The binder covered a largely helical surface of a bacterial helix-turn-helix family protein, together with the target's N-terminal segment and neighboring loop residues. This surface mixed hydrophobic, polar and charged side chains.

Target sequence: MPRIDERSWKKIFELGNNGKYDDEAYAEILATVLNLRVEKGLTQSDVARISGLSTSMISKIESQYTVPSVKNFLRYIFALDLDWELVHKR

Starting minibinder, 91 residues: MRHETFTYEVPLPGFAEDPQLLLVQALYNIRRAIRRAPERFAEQFGDAPLDRSQFKVVAIELNAERRTLRITVAPKGSYPDGSTRRFTYRR

Structure prediction before any mutation:
């Protein structure tokens, strides 16, 4: 189990409680994509190289500190061999 | 007088070995806990439902041995401004 410093936990408290990035659906999608990156054994630097995004951008996306543009998010998931699909709700 | 709180305990499979994934999972579960808080509060205390905006997470405890995250939620009015907000790390 990795150790996480108090500053990182404080940031997570602030983000979660203040609701700046509180779209539950977005958070769930991001957790799924992050799980895939770890399963593939890829680092943030690896994904940055494949996607053409900076490592800093990958880090900001994955921490949910910045919500990326749709284009940047697509480049991120395409680097992990994911695609996307719009479906109609009834 | 006792503060009205309730606690979620969630497993952290798969994410616990990477600090970044642990933080994202924690954030996801905090948001989920707040979203579900009105229903849980009404169920546990029998009061009229409050809106999710009236709740906050006041404590997080990570249990590394059980690989669980414990999240404590309270209505915003039940914690005085300036009270300690913290997480705890347990083995």
């Amino acid at each position: 189990m990795p150790r996480i410093d108090e500053r990182s936990w404080k940031k997570i408290f602030e983000l979660g409680n203040n609701g700046k990035y509180d779209d539950e659906a977005y958070a769930e999608i991001l957790a799924t994509v992050l799980n895939l990156r770890v399963e593939k054994g890829l680092t943030q630097s690896d994904v940055a190289r494949i996607s053409g995004l900076s490592t800093s951008m990958i880090s900001k996306i994955e921490s949910q500190y910045t919500v990326p543009s749709v284009k940047n998010f697509l480049r991120y998931i395409f680097a992990l061999d994911l695609d996307w699909e719009l479906v109609h709700k009834r | 007088m006792r503060h009205e709180t309730f606690t979620y305990e969630v497993p952290l499979p798969g994410f616990a070995e990477d600090p970044q994934l642990l933080l994202v999972q924690a954030l996801y579960n905090i948001r989920r806990a707040i979203r579900r808080a009105p229903e849980r509060f009404a169920e546990q205390f029998g009061d009229a439902p409050l809106d999710r905006s009236q709740f906050k997470v006041v404590a997080i405890e990570l249990n590394a041995e059980r690989r669980t995250l414990r999240i404590t939620v309270a209505p915003k009015g039940s914690y005085p401004d300036g009270s300690t907000r913290r997480f705890t790390y347990r083995r």

All structures and shifts in binding were computed, and none was checked by experiment. A script chose the changes, and each mutant was built on and compared with the best design so far, called the working design. Residues belong to the binder unless assigned to the target.

## Mutant 1: p.Ile30Leu

Ile30, in the binder's first helix, became its isomer leucine. Its contacts were unknown because the starting design could not be placed reliably on the target. Predicted binding was reduced. The mutant's placement was also uncertain, leaving no structural explanation, and the starting design was kept.

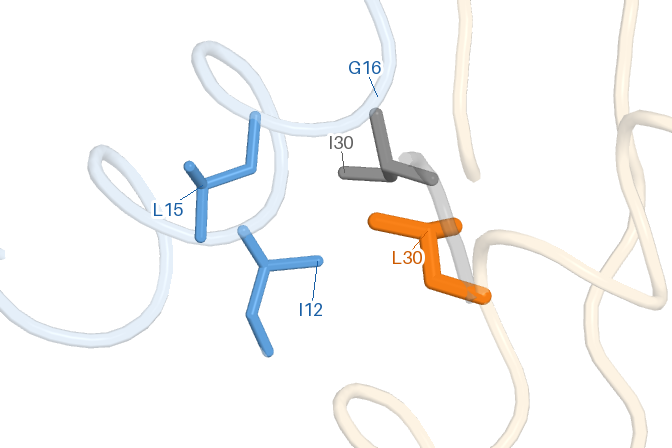
The p.Ile30Leu site, with the old side chain gray, the new one orange, and target Ile12, Leu15 and Gly16 blue. Each close-up shows one of several predicted models, with close polar atoms joined by dashes; the description keeps to bonds found in a majority of the models.

## Mutant 2: p.Arg31Phe

The adjacent Arg31, likewise without assignable contacts, became phenylalanine. The calculation favored this change, and the mutant became the working design. The binder now took a defined position, with Phe31 lying against target Leu15, Gly16, Gly19, Asp23, Glu24 and Ala27. Glycine and alanine leave room at a protein surface, and a flat hydrophobic ring probably filled this space better than flexible, charged arginine.

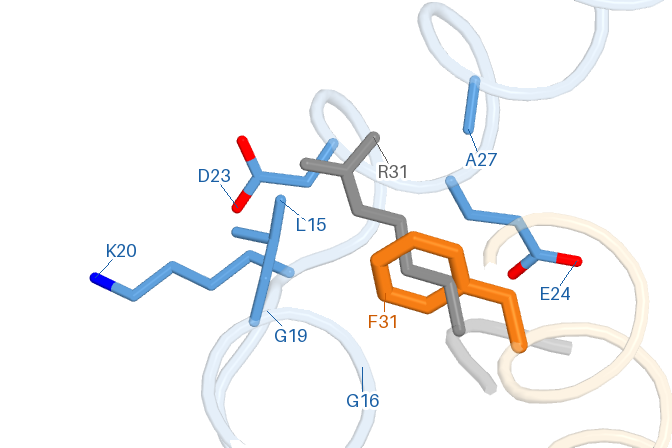
The p.Arg31Phe site with target Leu15, Gly16, Gly19, Asp23, Glu24 and Ala27.

## Mutant 3: p.Gln20Asn

Gln20, which met target Ser63 near the start of the first helix, was shortened to asparagine. Predicted binding improved, and the change was carried forward. Asn20 touched target Glu62 as well as Ser63, while Val24 gained target Ala27 and Tyr28 gained target Glu24. The shorter amide may have let the helix settle closer, outweighing a new like-charge approach between Asp18 and target Glu62.

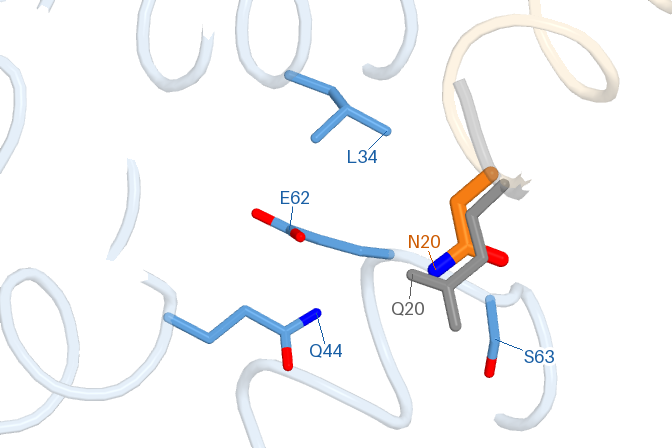
The p.Gln20Asn site with target Leu34, Gln44, Glu62 and Ser63.

## Mutant 4: p.Phe15Leu/p.Val24Met

Loop residue Phe15 had no persistent target contact, whereas helical Val24 rested on target Ala27, Leu30, Ala31 and Gln64. The pair of changes was expected to reduce affinity and was dropped. Met24 kept the same partners, but Tyr28 lost its packing against target Glu24 and Ala27, as did Arg35 against target Glu24. The longer methionine may have lifted the helix, although its effect was not isolated.

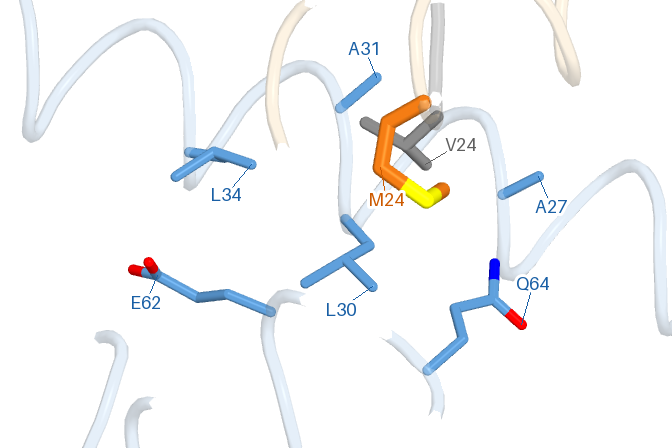
The p.Val24Met site with target Ala27, Leu30, Ala31 and Gln64.

## Mutant 5: p.Phe15Ile/p.Leu62Ala/p.Arg85Phe

Phe15 made no lasting contact, Leu62 in the second strand touched target Met1, and loop residue Arg85 lay against target Phe13. Replacing all three was predicted to be severely damaging, and the mutant was discarded. It had no reliable bound position. Truncating Leu62 or losing the arginine beside an aromatic ring could have contributed, but the cause remained unresolved.

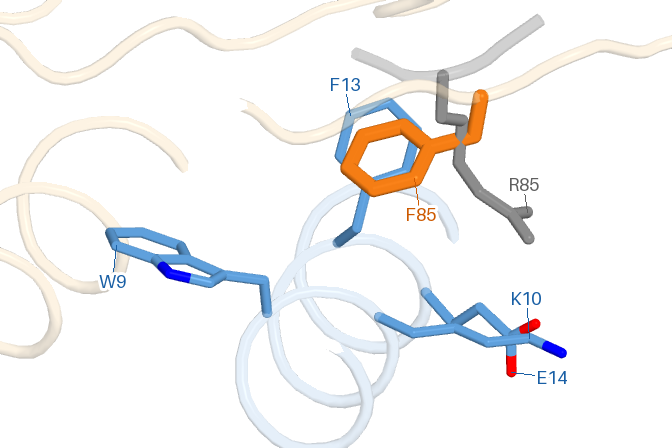
The p.Arg85Phe change, overlaid on the working design's pose, with target Trp9, Lys10, Phe13 and Glu14.

## Mutant 6: p.Leu27Phe

Leu27, midway along the first helix, sat among target Ile12, Leu15 and Ala27. Phenylalanine here was strongly disfavored by the calculation, so leucine stayed. The complex could no longer be modelled with confidence, suggesting that the site was too tight for a rigid ring, even a hydrophobic one.

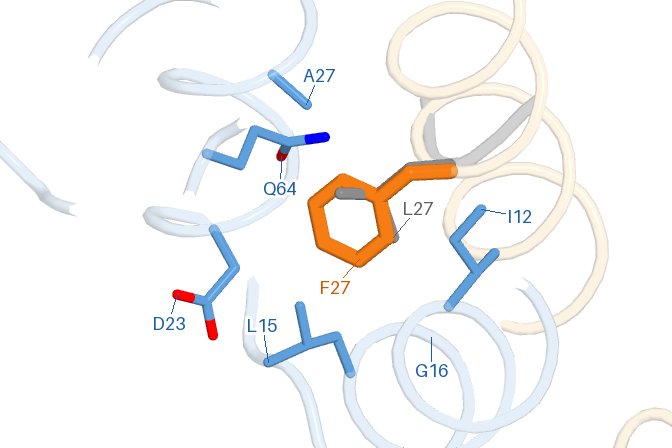
The p.Leu27Phe site with target Ile12, Leu15 and Ala27.

## Mutant 7: p.Asn20Gln/p.Leu21Lys/p.Phe31Arg

Two reversions accompanied a lysine in place of Leu21, which touched target Leu34, Asn35 and Val38. Asn20 had met target Glu62 and Ser63, and Phe31 had covered the patch around target Gly16 and Gly19. Predicted binding fell sharply, and none of the changes was kept. No dependable placement emerged, plausibly because two hydrophobic interface residues had become charged at once.

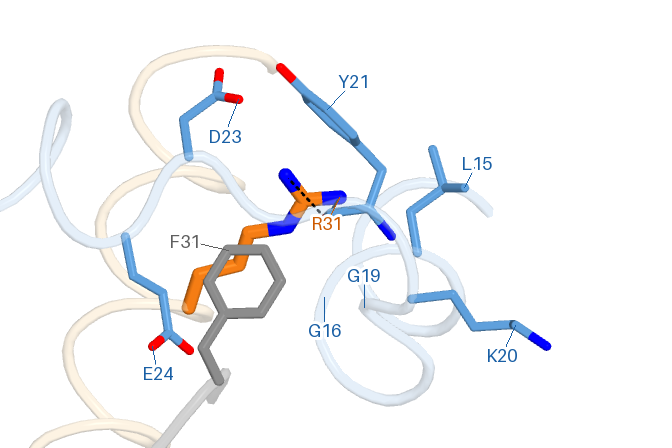
The p.Phe31Arg site with target Leu15, Gly16, Gly19, Asp23 and Glu24.

## Mutant 8: p.Phe31Val/p.Arg52Met/p.Lys56Gln

Phe31 covered the target's glycine patch, while loop residue Arg52 touched target Tyr21 and formed a salt bridge with target Glu24. Lys56, in the second strand, grazed target Asn17. The combination was predicted to diminish binding greatly and was set aside. Its binding geometry was uncertain. Valine cannot span the area of a phenyl ring and methionine cannot form a salt bridge, so either loss may have mattered.

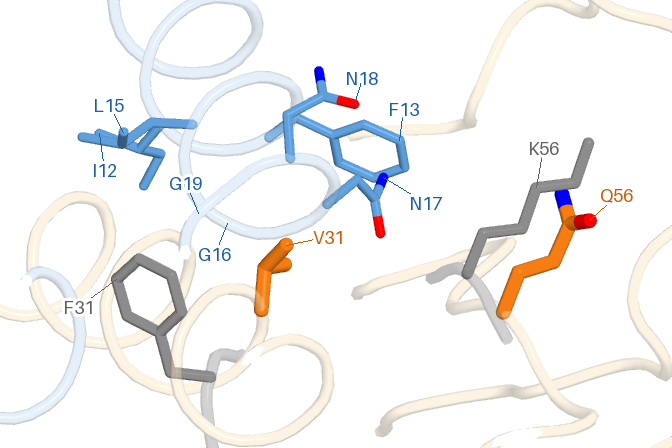
The p.Phe31Val/p.Lys56Gln changes, overlaid on the working design's pose, with target Leu15, Gly16, Asn17 and Gly19.

## Mutant 9: p.Ile34Arg/p.Lys56Gln/p.Arg85His

Ile34, late in the first helix, only brushed target Gly16 and Asn17. Lys56 grazed the same asparagine, and Arg85 lay on target Phe13. These changes were expected to enhance affinity, and all entered the working design.

Arg34 hydrogen-bonded to the backbone of target Gly16 and Asn17 and packed against the latter. His85 kept target Phe13 and added a hydrogen bond to target Asn17, while Gln56 remained marginal. Asp18 no longer lay close to target Glu62, though Leu22 lost target Pro2 and Phe87 lost target Phe13. The new hydrogen bonds plausibly helped, since backbone carbonyls near a helix end are often free to accept them.

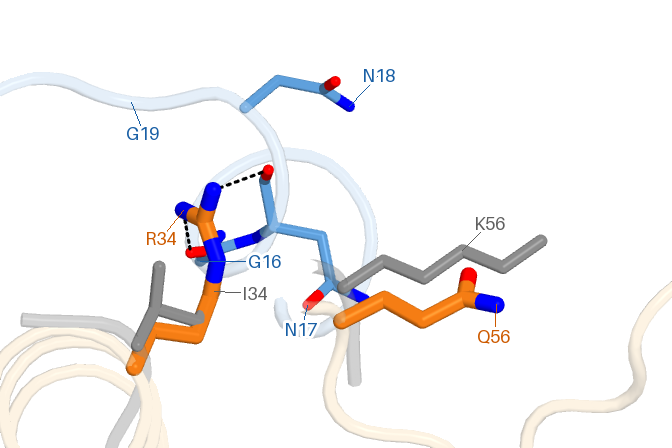
The p.Ile34Arg/p.Lys56Gln sites with target Gly16, Asn17, Asn18 and Gly19.

## Mutant 10: p.Arg34Val

Arg34, bonded to the backbone of target Gly16 and Asn17, was changed alone to valine. Predicted binding was reduced, and arginine was retained. Val34 scarcely reached target Gly16. Arg52 lost its salt bridge to target Glu24 and Ile30 lost target Ile12, although Leu62 gained target Trp9. This supported a role for a long hydrogen-bond donor at position 34.

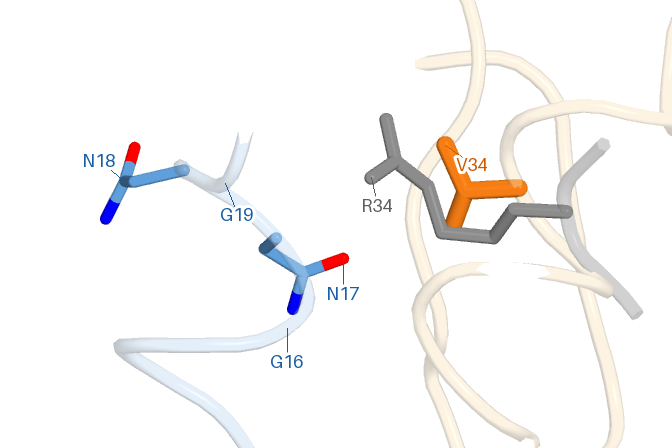
The p.Arg34Val site with target Gly16, Asn17, Asn18 and Gly19.

## Mutant 11: p.Leu23Tyr/p.Val24Tyr/p.Leu27Phe

Three aliphatic helix residues became aromatic. Leu23 had contacted target Ile4, Ser8, Trp9 and Ile12; Val24, target Ala27, Leu30, Ala31 and Gln64; and Leu27, target Ile12, Leu15 and Ala27. The calculation heavily disfavored the mutant, which was not kept. It could not be positioned reliably, probably owing to crowding. Because p.Leu27Phe alone had behaved similarly, the tyrosines could not be judged separately.

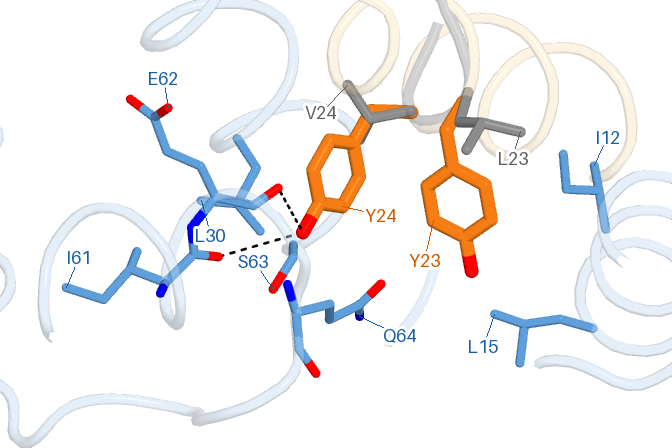
The p.Leu23Tyr/p.Val24Tyr sites with target Ile12, Leu15, Leu30 and Gln64.

## Mutant 12: p.Pro13Leu/p.Tyr28Arg/p.Ala59Glu

Pro13 in a loop and Ala59 in the second strand lightly touched target Asn35 and Phe13, respectively. Helical Tyr28 lay against target Glu24, Ala27 and Glu28, hydrogen-bonding to the last. The set was predicted to be advantageous and was carried forward.

Arg28 contacted target Ala27, Glu28 and Ala31, and both it and Arg32 formed salt bridges with target Glu28. Leu13 packed against target Asn35, while Glu59 stayed peripheral. Val24 and Arg35 lost packing against target Ala27 and Glu24, respectively. Better charge pairing was a likely contributor, though no change was tested alone.

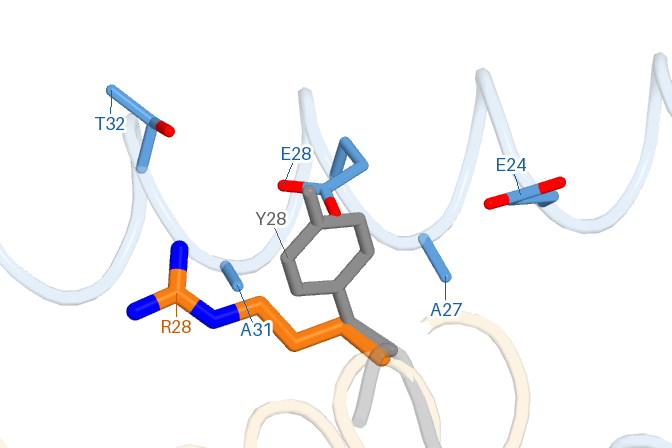
The p.Tyr28Arg site with target Glu24, Ala27, Glu28 and Ala31.

## Mutant 13: p.His3Arg/p.Glu4Arg/p.Leu27Ile

His3 and Glu4, near the binder's N terminus, had no stable target partners, while Leu27 touched target Ile12, Leu15 and Ala27. The changes were predicted to diminish binding and were dropped. Neither arginine engaged the target, and Ile27 lost target Ala27, as did Arg28. Pro19 lost target Ile4, although Glu17 gained contacts with target Met1 and Pro2. Poorer helix packing may have outweighed those gains.

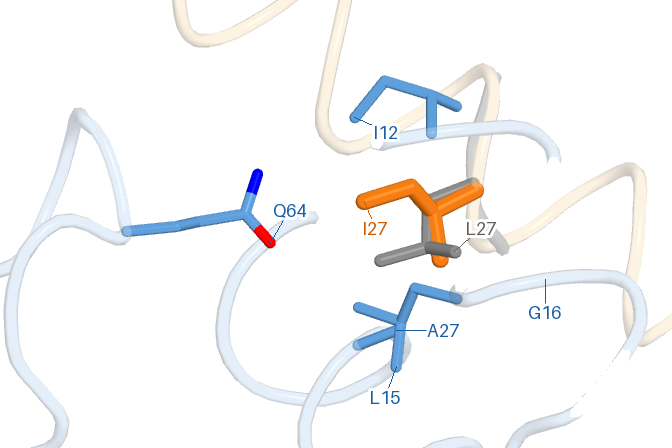
The p.Leu27Ile site with target Ile12, Leu15, Gly16, Ala27 and Gln64.

## Mutant 14: p.Leu27Ile

Here only Leu27, between target Ile12, Leu15 and Ala27, was replaced. Predicted binding was again reduced, and leucine remained. Ile27 exchanged target Ala27 for Gly16, while Pro19, Leu22 and Arg28 lost target Ile4, Trp9 and Ala27, respectively. As the isomers share size and hydrophobicity, isoleucine's branching next to the backbone probably fitted less well.

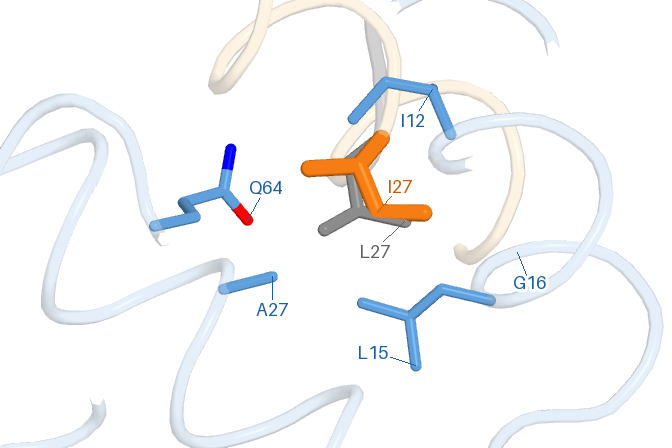
The p.Leu27Ile change beside target Ile12, Leu15, Gly16 and Ala27.

## Mutant 15: p.Asn20Arg/p.Leu23Tyr/p.Phe87Leu

Asn20 adjoined target Glu62 and Ser63, Leu23 contacted target Ile4, Ser8, Trp9 and Ile12, and Phe87 in the fourth strand met target Trp9. This mutant was expected to reduce affinity greatly and was rejected. Arg20 left its predecessor's partners and merely skimmed target Leu34 and Gln44. Tyr23 hydrogen-bonded to target Ser8 but lost target Trp9, which Leu87 still touched. Pro19, Arg28 and Ile30 also lost contacts, suggesting that the bulkier residues displaced the helix.

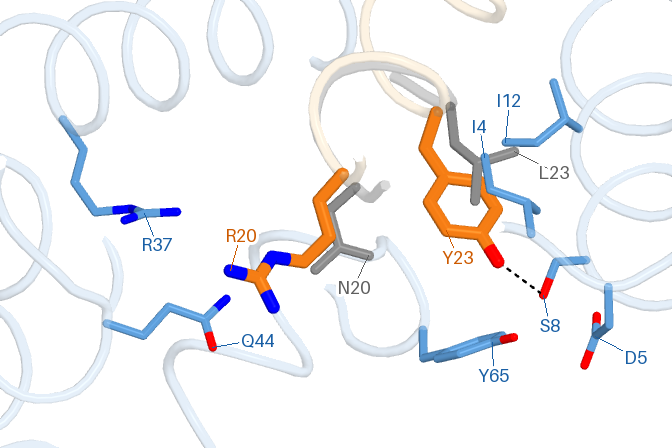
The p.Asn20Arg/p.Leu23Tyr sites with target Ile4, Ser8, Ile12, Arg37 and Gln44.

## Mutant 16: p.Thr5Ser/p.Leu27Ile

Loop residue Thr5 had no consistent target contact, and Leu27 bridged target Ile12, Leu15 and Ala27. The calculation disfavored the pair, leaving the working design as it was. Ser5 found no partner, and Ile27 again missed target Ala27. Pro19 lost target Ile4 and Val24 lost target Gln64, consistent with the shape mismatch inferred for isoleucine alone.

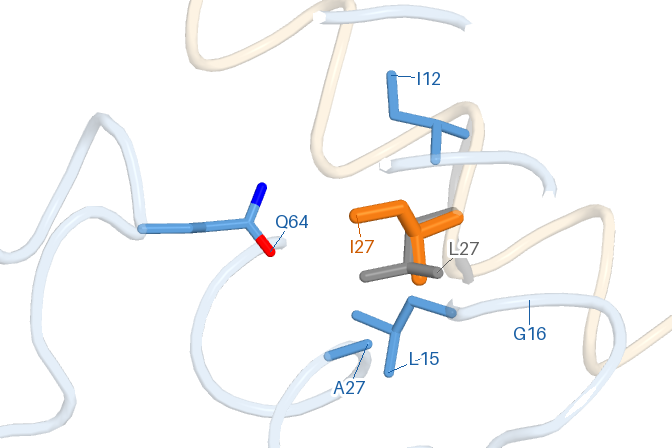
The p.Leu27Ile change among target Ile12, Leu15, Ala27 and Gln64.

## Mutant 17: p.Leu22Phe

Leu22, early in the first helix, rested against target Ile4 and Trp9. Phenylalanine was predicted to be damaging and was not adopted. The ring kept both partners and added target Met1 and Pro2, but Leu13, Pro19 and Ile30 lost target Asn35, Ile4 and Ile12, respectively. The local gain apparently came at the expense of the wider fit.

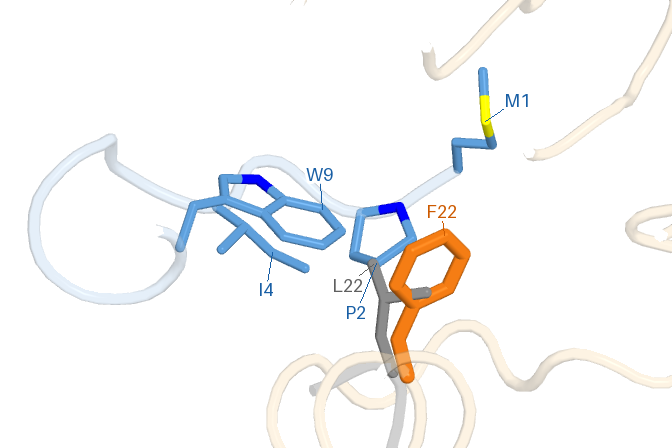
The p.Leu22Phe site with target Met1, Pro2, Ile4 and Trp9.

## Mutant 18: p.Ile71Phe/p.Pro75Leu

Ile71 and Pro75 lay in the third strand, neither in sustained contact with the target. Their replacement was predicted to boost binding, and both changes were kept. The new residues also stayed off the interface. However, Gln56 now packed against target Asn17 and Lys76 hydrogen-bonded to that residue's backbone, while Arg28, Phe31 and Val57 lost packing against target Ala27, Leu15 and Phe13, respectively. The contacts did not clearly explain the gain, though removing a proline might have regularized the strand.

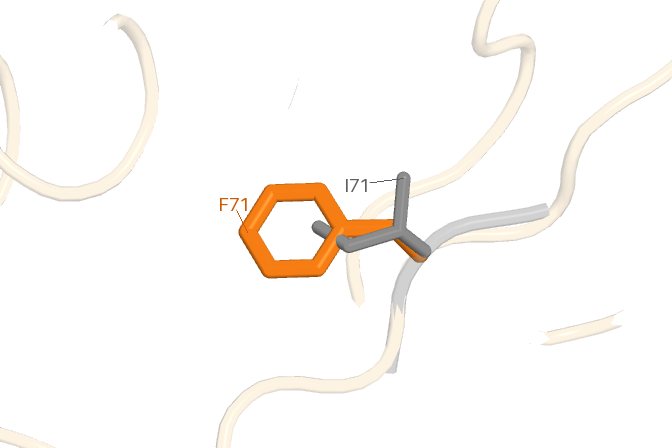
The p.Ile71Phe site, with no target residue near enough to be drawn.

## Mutant 19: p.Leu27Arg/p.Phe31Arg/p.Phe87Leu

Leu27 touched target Ile12, Leu15 and Ala27; Phe31 covered target Gly16, Gly19, Asp23, Glu24 and Ala27; and Phe87 met target Met1 and Trp9. Predicted binding was greatly reduced, and the mutant was discarded.

Arg27 kept leucine's partners, adding a salt bridge to target Asp23 and a hydrogen bond to target Gln64. Arg31 bonded to the backbone of target Gly16, Gly19 and Lys20, while Leu87 and Tyr89 lost target Met1. The new polar bonds probably could not repay the cost of burying charges and giving up hydrophobic packing.

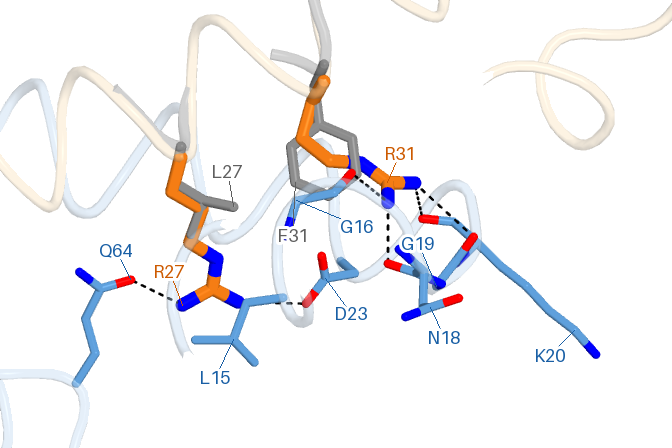
The p.Leu27Arg/p.Phe31Arg sites with target Leu15, Gly16, Gly19, Lys20, Asp23 and Gln64.

## The resulting design

Mutant 18 was the best design overall, with a confidently modelled interface and far better predicted binding than the start. It carried p.Pro13Leu/p.Gln20Asn/p.Tyr28Arg/p.Arg31Phe/p.Ile34Arg/p.Lys56Gln/p.Ala59Glu/p.Ile71Phe/p.Pro75Leu/p.Arg85His.

Final sequence: MRHETFTYEVPLLGFAEDPNLLLVQALRNIFRARRRAPERFAEQFGDAPLDRSQFQVVEIELNAERRTLRFTVALKGSYPDGSTHRFTYRR

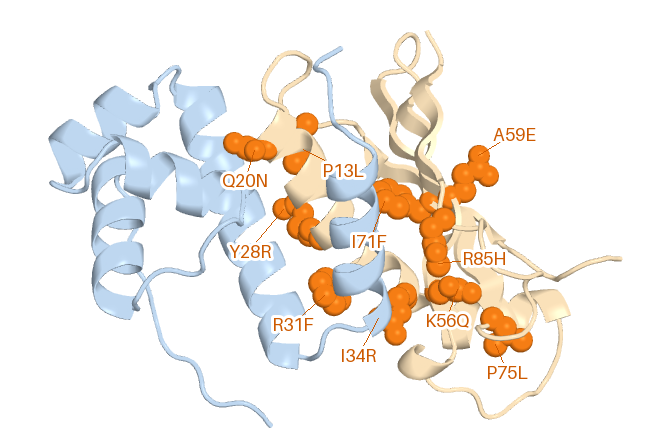
The final complex, with the target pale blue, the binder pale orange, and side chains differing from the start as orange spheres.

## What the predictions favored

The first helix carried most of the interface. The predictions favored aliphatic residues of moderate size along it: Leu22 and Leu23 against target Ile4 and Trp9, Leu27 between target Ile12, Leu15 and Ala27, and Leu21 and Val24 along the target helix spanning Leu30 to Val38. They also favored an aromatic Phe31 over target Gly16 and Gly19, and a short amide, Asn20, beside target Glu62 and Ser63. Positions 21, 23 and 24 were varied only in combinations, so their preferences were less certain.

Around this center, the favored designs placed polar side chains. Arg34 reached the backbone of target Gly16 and Asn17, Arg28 and Arg32 paired with target Glu28, and Arg35 and Arg52 paired with target Glu24. Outside the helix, Ile60 and His85 covered target Phe13, and Phe87 covered target Met1 and Trp9.

The calculations argued against phenylalanine at 22 or 27, isoleucine at 27, valine at 34, and combinations that put charge into the hydrophobic center. Added local contacts did not improve predicted binding when they appeared to unseat the rest of the helix.